Q: The target is a mitochondrial import inner membrane translocase subunit from Naegleria, possibly one domain of it. Target sequence: MSQQEQMIQRQKAVEKNLEMTFRFDMIDVCFEKCMKGYFKAVELSGSDKECLLNCAKNYTQSFDIATEILTQRYKKELTGSAAK
The binder is a 94-residue minibinder. Starting sequence, the first template: MSKEELKEELKEKFKEYSKELPKKAAELLEKILEILIDYISSKDPDEESFDEVIKEMVKVYDNYVSDDDEDKRLLKNAIYKLGFLYLIFIEIEQ

A model of the two together, with the target as the first chain:
Amino acid sequence: MSQQEQMIQRQKAVEKNLEMTFRFDMIDVCFEKCMKGYFKAVELSGSDKECLLNCAKNYTQSFDIATEILTQRYKKELTGSAAK
Amino acid sequence: MSKEELKEELKEKFKEYSKELPKKAAELLEKILEILIDYISSKDPDEESFDEVIKEMVKVYDNYVSDDDEDKRLLKNAIYKLGFLYLIFIEIEQ
């Protein structure tokens, strides 16, 4: 009875870990891309802030698109692998 | 993402970045974490300027005295990466 509930809770935990890992990777990628003068300015410039936000927005959109593509491929593999 | 989830992610990143820092720098990074958690815990974090958070972080960084430029670089990068996670929350994930 509670085996199915345990399985759902484990899947939710895995999904949360994937989101956290994705976000941490995004931080590192966008920081290296946008923050050239890390020893120079004391203040974060408006262009640095815009670069970081645009990078985060694009990275999040790309992750959503990739997730949707992979989901559709898994659906095809489940039905297609039974073909033979 | 909730405020509680953001606090947990900031704490996890703080632990990761602190491993690479000298003890004095890690103590200052912890002050940065406390500043960010305070802003998140306020009733209206979205109405406070990100610029004000940056000013507080800069003050903490300016107090760090070291002869080692690599230690200063590591601390500055850690501070700004925590600030970036906060920025994503207030600008994108609300």
Structures and outcomes alike are computed, not measured: each effect is read from a predicted complex, judged at its interface. The first variant pairs F50E on helix 3 with K76E on helix 4. The template's model gives neither residue a trustworthy position on the target. Would the pair help or hurt the interaction?

A: Hurt, by prediction, so the template stays. E50 and E76 have no reliable placement either, so contacts can't explain the drop. In chemical terms, one mutation swaps an aromatic ring for a charge and the other reverses a charge.

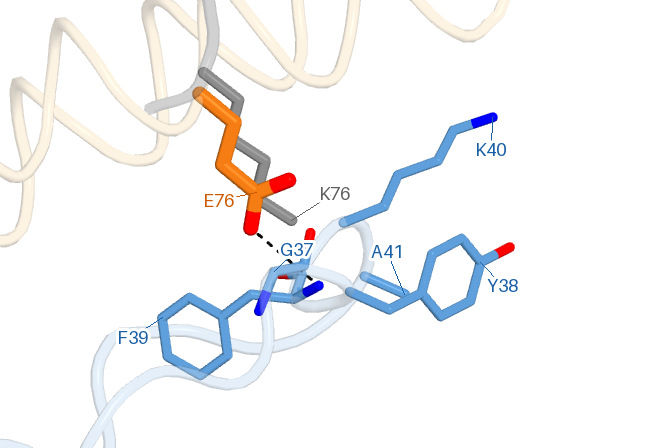
Close-up of K76E with target residues G37, Y38, F39, K40 and A41; the old side chain is gray, the new one orange and the target blue. The close-ups each come from a single predicted structure, whose polar contacts are dashed; only those that persist from model to model count as bonds in the text.

Q: Next, I54Q on helix 3 with K76L on helix 4, both starting from residues without a dependable placement. Verdict on the pair?

A: Neutral, as modelled, and the template is kept. Q54 and L76 are no better placed than the residues they replace, so the contacts offer no reason.

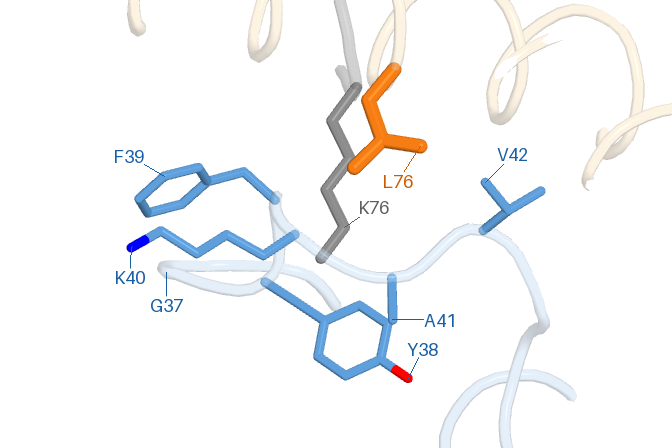
Close-up of K76L with target residues G37, Y38, F39, K40, A41 and V42.

Q: N77A is a single mutation on helix 4, and N77 also lacks a reliable position. Tell me whether this variant gains or loses affinity for the target.

A: It gains affinity by a large predicted margin and becomes the template. A77 now rests against the target's F31 and Y38. A small, nonpolar side chain probably suits these two aromatic residues better than a polar asparagine does.

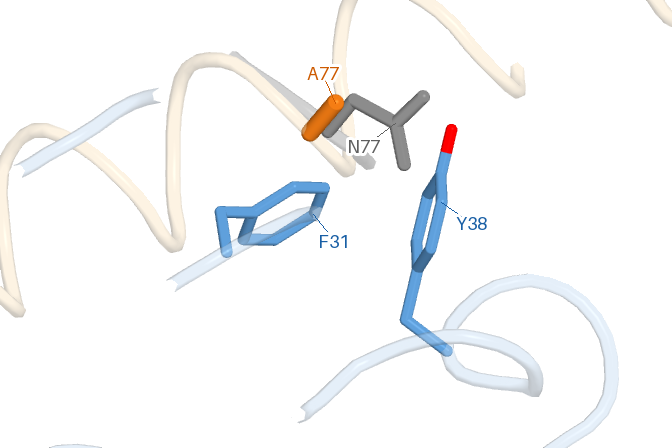
Close-up of N77A with target residues F31 and Y38.

Q: Y80F removes a hydroxyl on helix 4. Y80 packs against the target's M35 and Y38. Weaker or stronger: the binder with this mutation?

A: Weaker, by prediction, so Y80 stays. F80 actually touches more of the target: F31, M35, Y38, A41, E43 and L44. Binder V58 also gains contact with V42, while binder D69 loses F39. The wider contact doesn't account for the result; the missing hydroxyl may matter, but no lost hydrogen bond shows it.

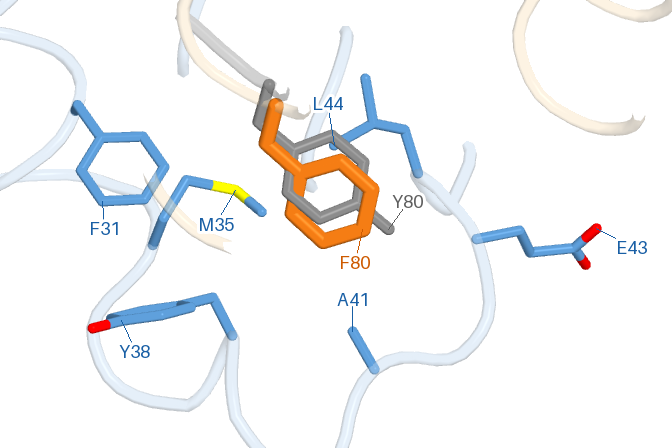
Close-up of Y80F with target residues F31, M35, Y38, A41, E43 and L44.

Q: On helix 1, E9 forms a salt bridge with the target's R23 and packs on F24. Is E9D tolerated without loss of affinity?

A: Yes, with predicted affinity unchanged; the template remains as it is. D9 keeps both the salt bridge and the F24 contact, presumably because it carries the same negative charge.

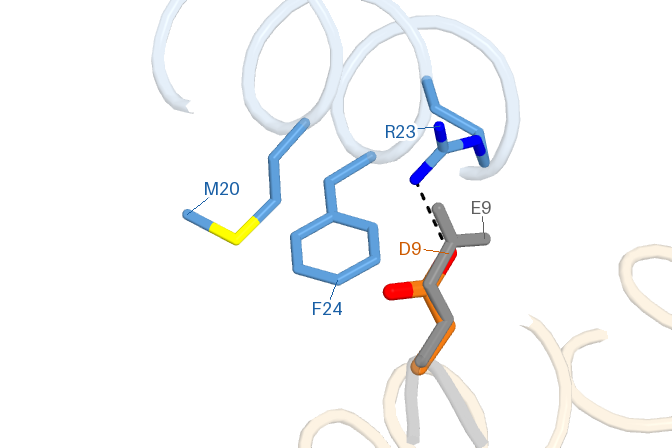
Close-up of E9D with target residues M20, R23 and F24.

Q: V58F on helix 3 comes with G83A on helix 4. Neither V58 nor G83 has a steady contact with the target. Would the two mutations help or hurt?

A: Help, according to the model, and both are carried forward. F58 and A83 still make no steady contact themselves. Elsewhere, binder E9 now packs on the target's M20, and binder K13 forms a salt bridge with D28. Any benefit is therefore indirect; alanine generally favors a helix more than glycine does, but the pair can't be separated.

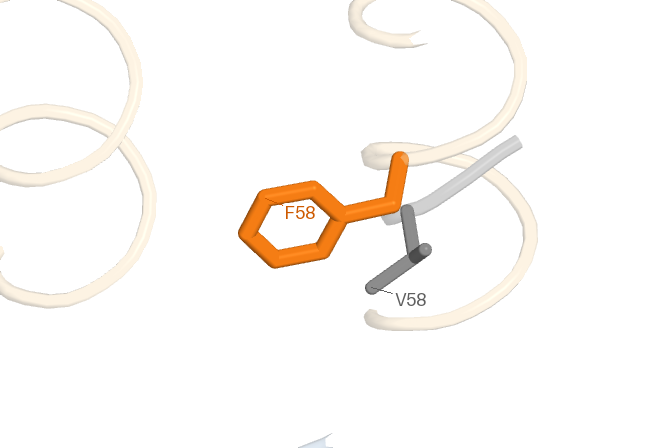
Close-up of V58F, with no target residue near enough to be drawn.

Q: I54 on helix 3 now packs on the target's L44. Verdict on I54E?

A: Detrimental, with a large predicted loss, so I54 stays. E54 does gain a side-chain hydrogen bond to the backbone of L44 and a salt bridge with K49, and binder Y80 picks up contacts at V42 and E43. But binder E9 loses M20, E12 loses F24 and K13 loses its salt bridge with D28. Putting a charge where a greasy side chain met L44 is a likely cost.

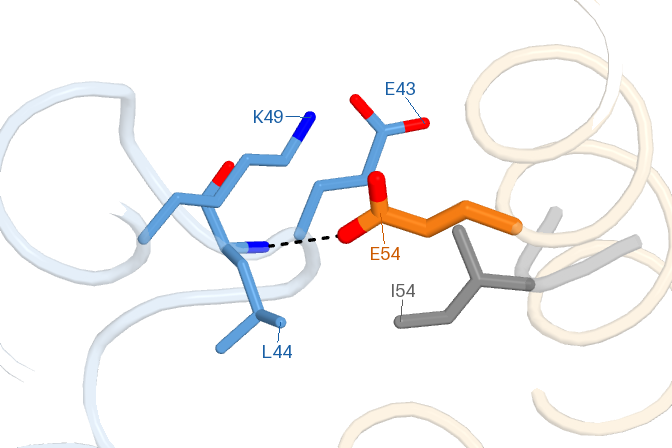
Close-up of I54E with target residues E43, L44 and K49.

Q: R73M and K76L sit together on helix 4. R73's backbone hydrogen-bonds to the target's Y38, and its side chain packs on Y38 and F39. K76 packs on the same two residues, and its side chain hydrogen-bonds to the backbone of Y38, F39 and A41. Tell me whether this variant gains or loses affinity.

A: It loses affinity, and the predicted drop is large; neither mutation is kept. M73 retains the backbone bond but packs only on F39. L76 packs on Y38, F39 and V42 without any of K76's hydrogen bonds. Binder K13 also loses D28, and I88 loses I27. Losing two positive side chains, one of them a hydrogen bonder, probably hurts, though the shares can't be split.

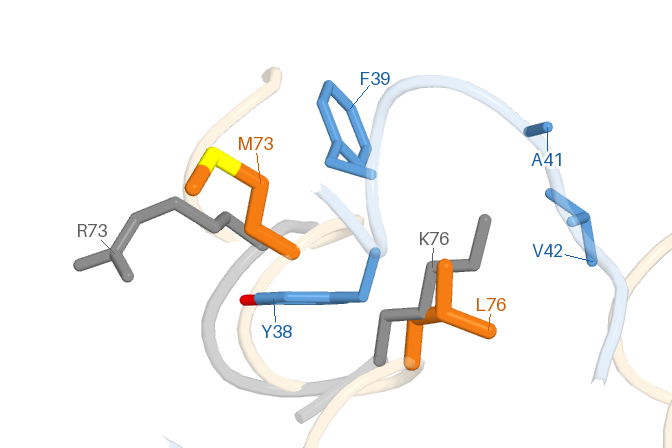
Close-up of K76L and R73M with target residues Y38, F39, A41 and V42.

Q: R73H changes position 73 alone, from the same starting contacts with Y38 and F39. Weaker or stronger?

A: Much weaker, by prediction, and R73 stays. H73 packs only on F39, and the backbone hydrogen bond to Y38 is gone. Binder D69 and K72 also leave F39, and E12 leaves F24. Histidine is shorter and less reliably charged than arginine, which may explain the poorer fit.

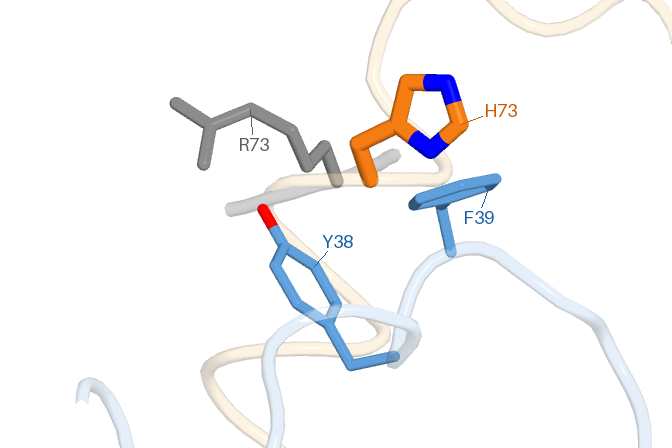
Close-up of R73H with target residues Y38 and F39.

Q: K13L on helix 1 joins Y80F on helix 4. K13 packs on the target's F24 and pairs with D28; Y80 touches F31, M35, Y38 and L44. Is the combination tolerated without loss of affinity?

A: Yes, tolerated, with predicted affinity unchanged; the template doesn't move. L13 keeps F24 but gives up the D28 salt bridge. F80 adds A41 and E43, while binder R73 loses its packing on Y38 and K76 one hydrogen bond there. These gains and losses may simply offset one another.

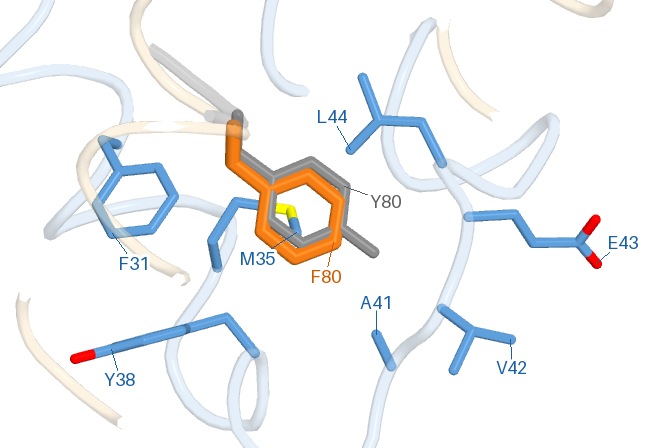
Close-up of Y80F with target residues F31, M35, Y38, A41, V42, E43 and L44.

Q: F50L on helix 3 is paired with R73K on helix 4. F50 packs on the target's L44 and K49; R73 has its usual contacts with Y38 and F39. Would this help or hurt?

A: Neither, really, in the predictions, so both original residues stay. L50 only grazes L44 and K49, plausibly because it is smaller than phenylalanine. K73 keeps the backbone bond to Y38 but packs only on F39. Binder E47 gains K49, while K76 loses one hydrogen bond to Y38.

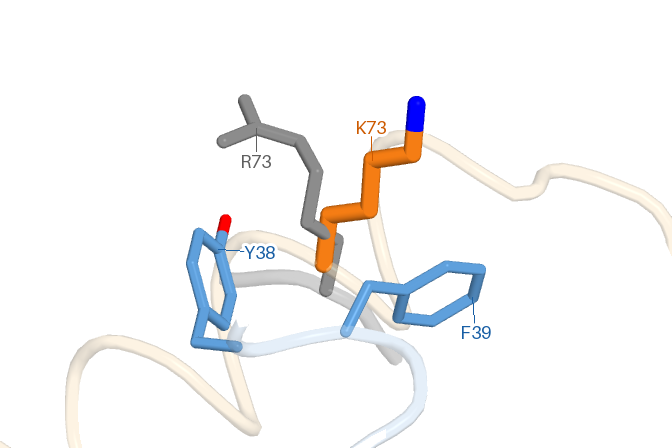
Close-up of R73K with target residues Y38 and F39.

Q: K13L now comes with R73K. K13 packs on the target's F24 and pairs with D28; R73 is bonded to Y38 through its backbone and packs on Y38 and F39. Verdict?

A: Beneficial, by prediction, and both mutations enter the template. L13 keeps F24 but loses the D28 salt bridge, while K73 retains every contact R73 had. A nonpolar side chain may suit F24, and lysine preserves the positive charge at 73, but the contacts don't show which mutation brings the gain.

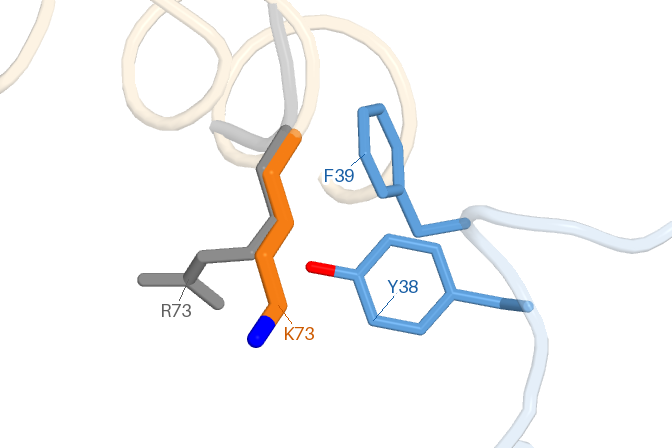
Close-up of R73K with target residues Y38 and F39.

Q: Y17K on helix 1 is combined with I54V on helix 3. Y17 only brushes the target's I27 and D28, while I54 packs on L44. Tell me whether affinity rises or falls.

A: Neither; predicted affinity is unchanged, and the template stands. K17 forms a salt bridge with D28, as opposite charges can, but V54 loses its steady contact with L44. The new attraction may be balanced by that loss.

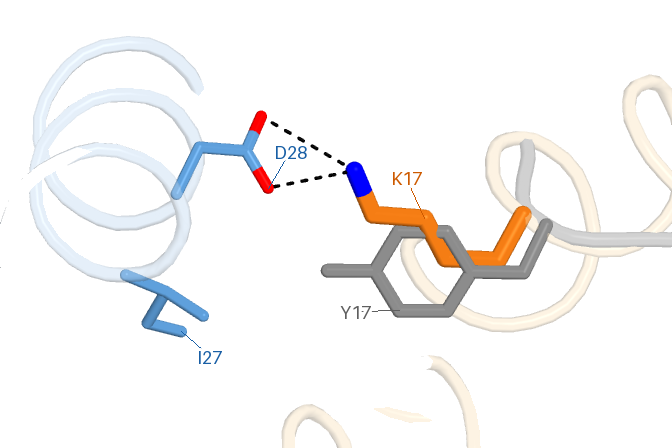
Close-up of Y17K with target residues I27 and D28.

Q: K73Q and L85R both fall on helix 4. K73 holds Y38 through its backbone and packs on Y38 and F39; L85 packs on the target's I27. Weaker or stronger?

A: Weaker, as modelled, so neither is adopted. Q73 keeps only F39. R85 still packs on I27 but lies near the target's R23, a like charge. Binder D69 and K72 also lose F39. Lost positive charge at 73 and repulsion at 85 could each contribute.

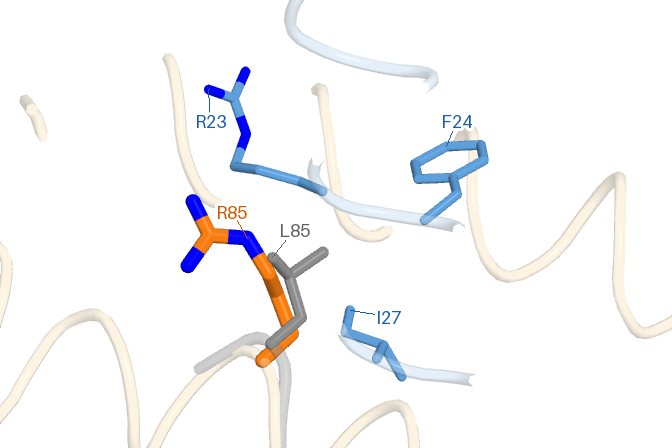
Close-up of L85R with target residues R23, F24 and I27.

Q: L13E on helix 1 is tried with F84I on helix 4. L13 packs on the target's F24; F84 packs on I27, C30, L52 and A56. Is the pair tolerated without loss of affinity?

A: No, affinity is predicted to fall, and the template is retained. E13 still packs on F24, but I84 gives up C30 and A56 while gaining F31. Binder E12 loses F24 as well. A charge against a greasy surface and the loss of an aromatic ring are both plausible causes.

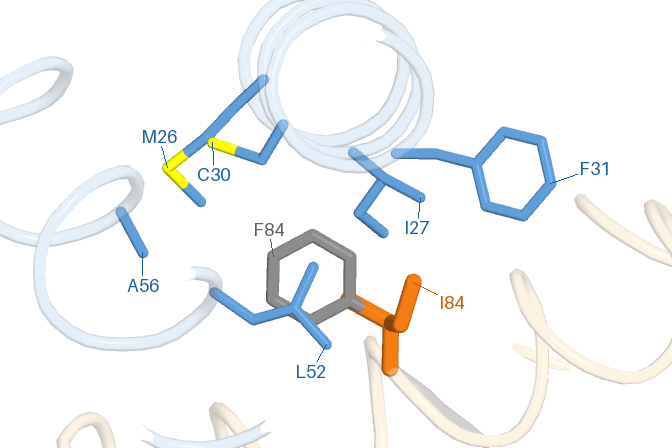
Close-up of F84I with target residues M26, I27, C30, F31, L52 and A56.

Q: K73F is a single mutation on helix 4, where K73 bonds to Y38 through its backbone and packs on Y38 and F39. Would it help or hurt?

A: Hurt, in the predictions, so K73 stays. F73 packs only on F39 and loses the backbone bond to Y38. Binder D69 and K72 leave F39 too, though Y80 gains hydrogen bonds to the backbone of A41 and V42. Aromatic bulk doesn't seem to replace a long, positive side chain here.

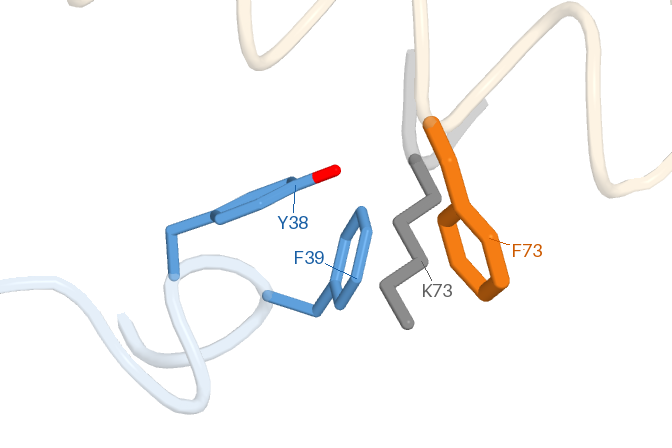
Close-up of K73F with target residues Y38 and F39.

Q: Which design is best overall?

A: The one carrying K13L, V58F, R73K, N77A and G83A, predicted to bind far more strongly than the starting design. Its sequence: MSKEELKEELKELFKEYSKELPKKAAELLEKILEILIDYISSKDPDEESFDEVIKEMFKVYDNYVSDDDEDKKLLKAAIYKLAFLYLIFIEIEQ

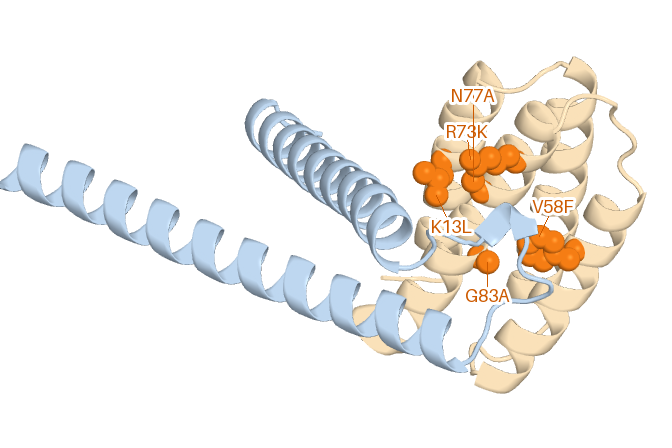
The whole final complex, target pale blue and binder pale orange, with the side chains that differ from the start as orange spheres.

Q: So what does this target want from a binder?

A: The predictions favor a helix 4 that carries most of the interface. Position 77 should be small and nonpolar against the target's F31 and Y38, the clearest single lesson. Position 73 should be long and positive beside Y38 and F39: lysine and arginine serve, while histidine and phenylalanine each cost affinity alone, and methionine and glutamine do so in company. K76 is worth keeping for its hydrogen bonds to the target's backbone, though its replacements were never tested alone. Y80 is better left as tyrosine, with some doubt, since Y80F is neutral alongside K13L. Farther along, F84, L85 and I88 offer greasy surface to I27 and its neighbors, and a positive charge at 85 risks meeting R23.

On helix 3, position 54 should stay nonpolar against L44; glutamate there is costly even with a new salt bridge. On helix 1, an acid at position 9 answers R23, and leucine at 13 seems to suit F24, though it was never isolated. Above all, avoid judging a mutation by its new contacts alone: some variants gain them and are still predicted to bind more weakly.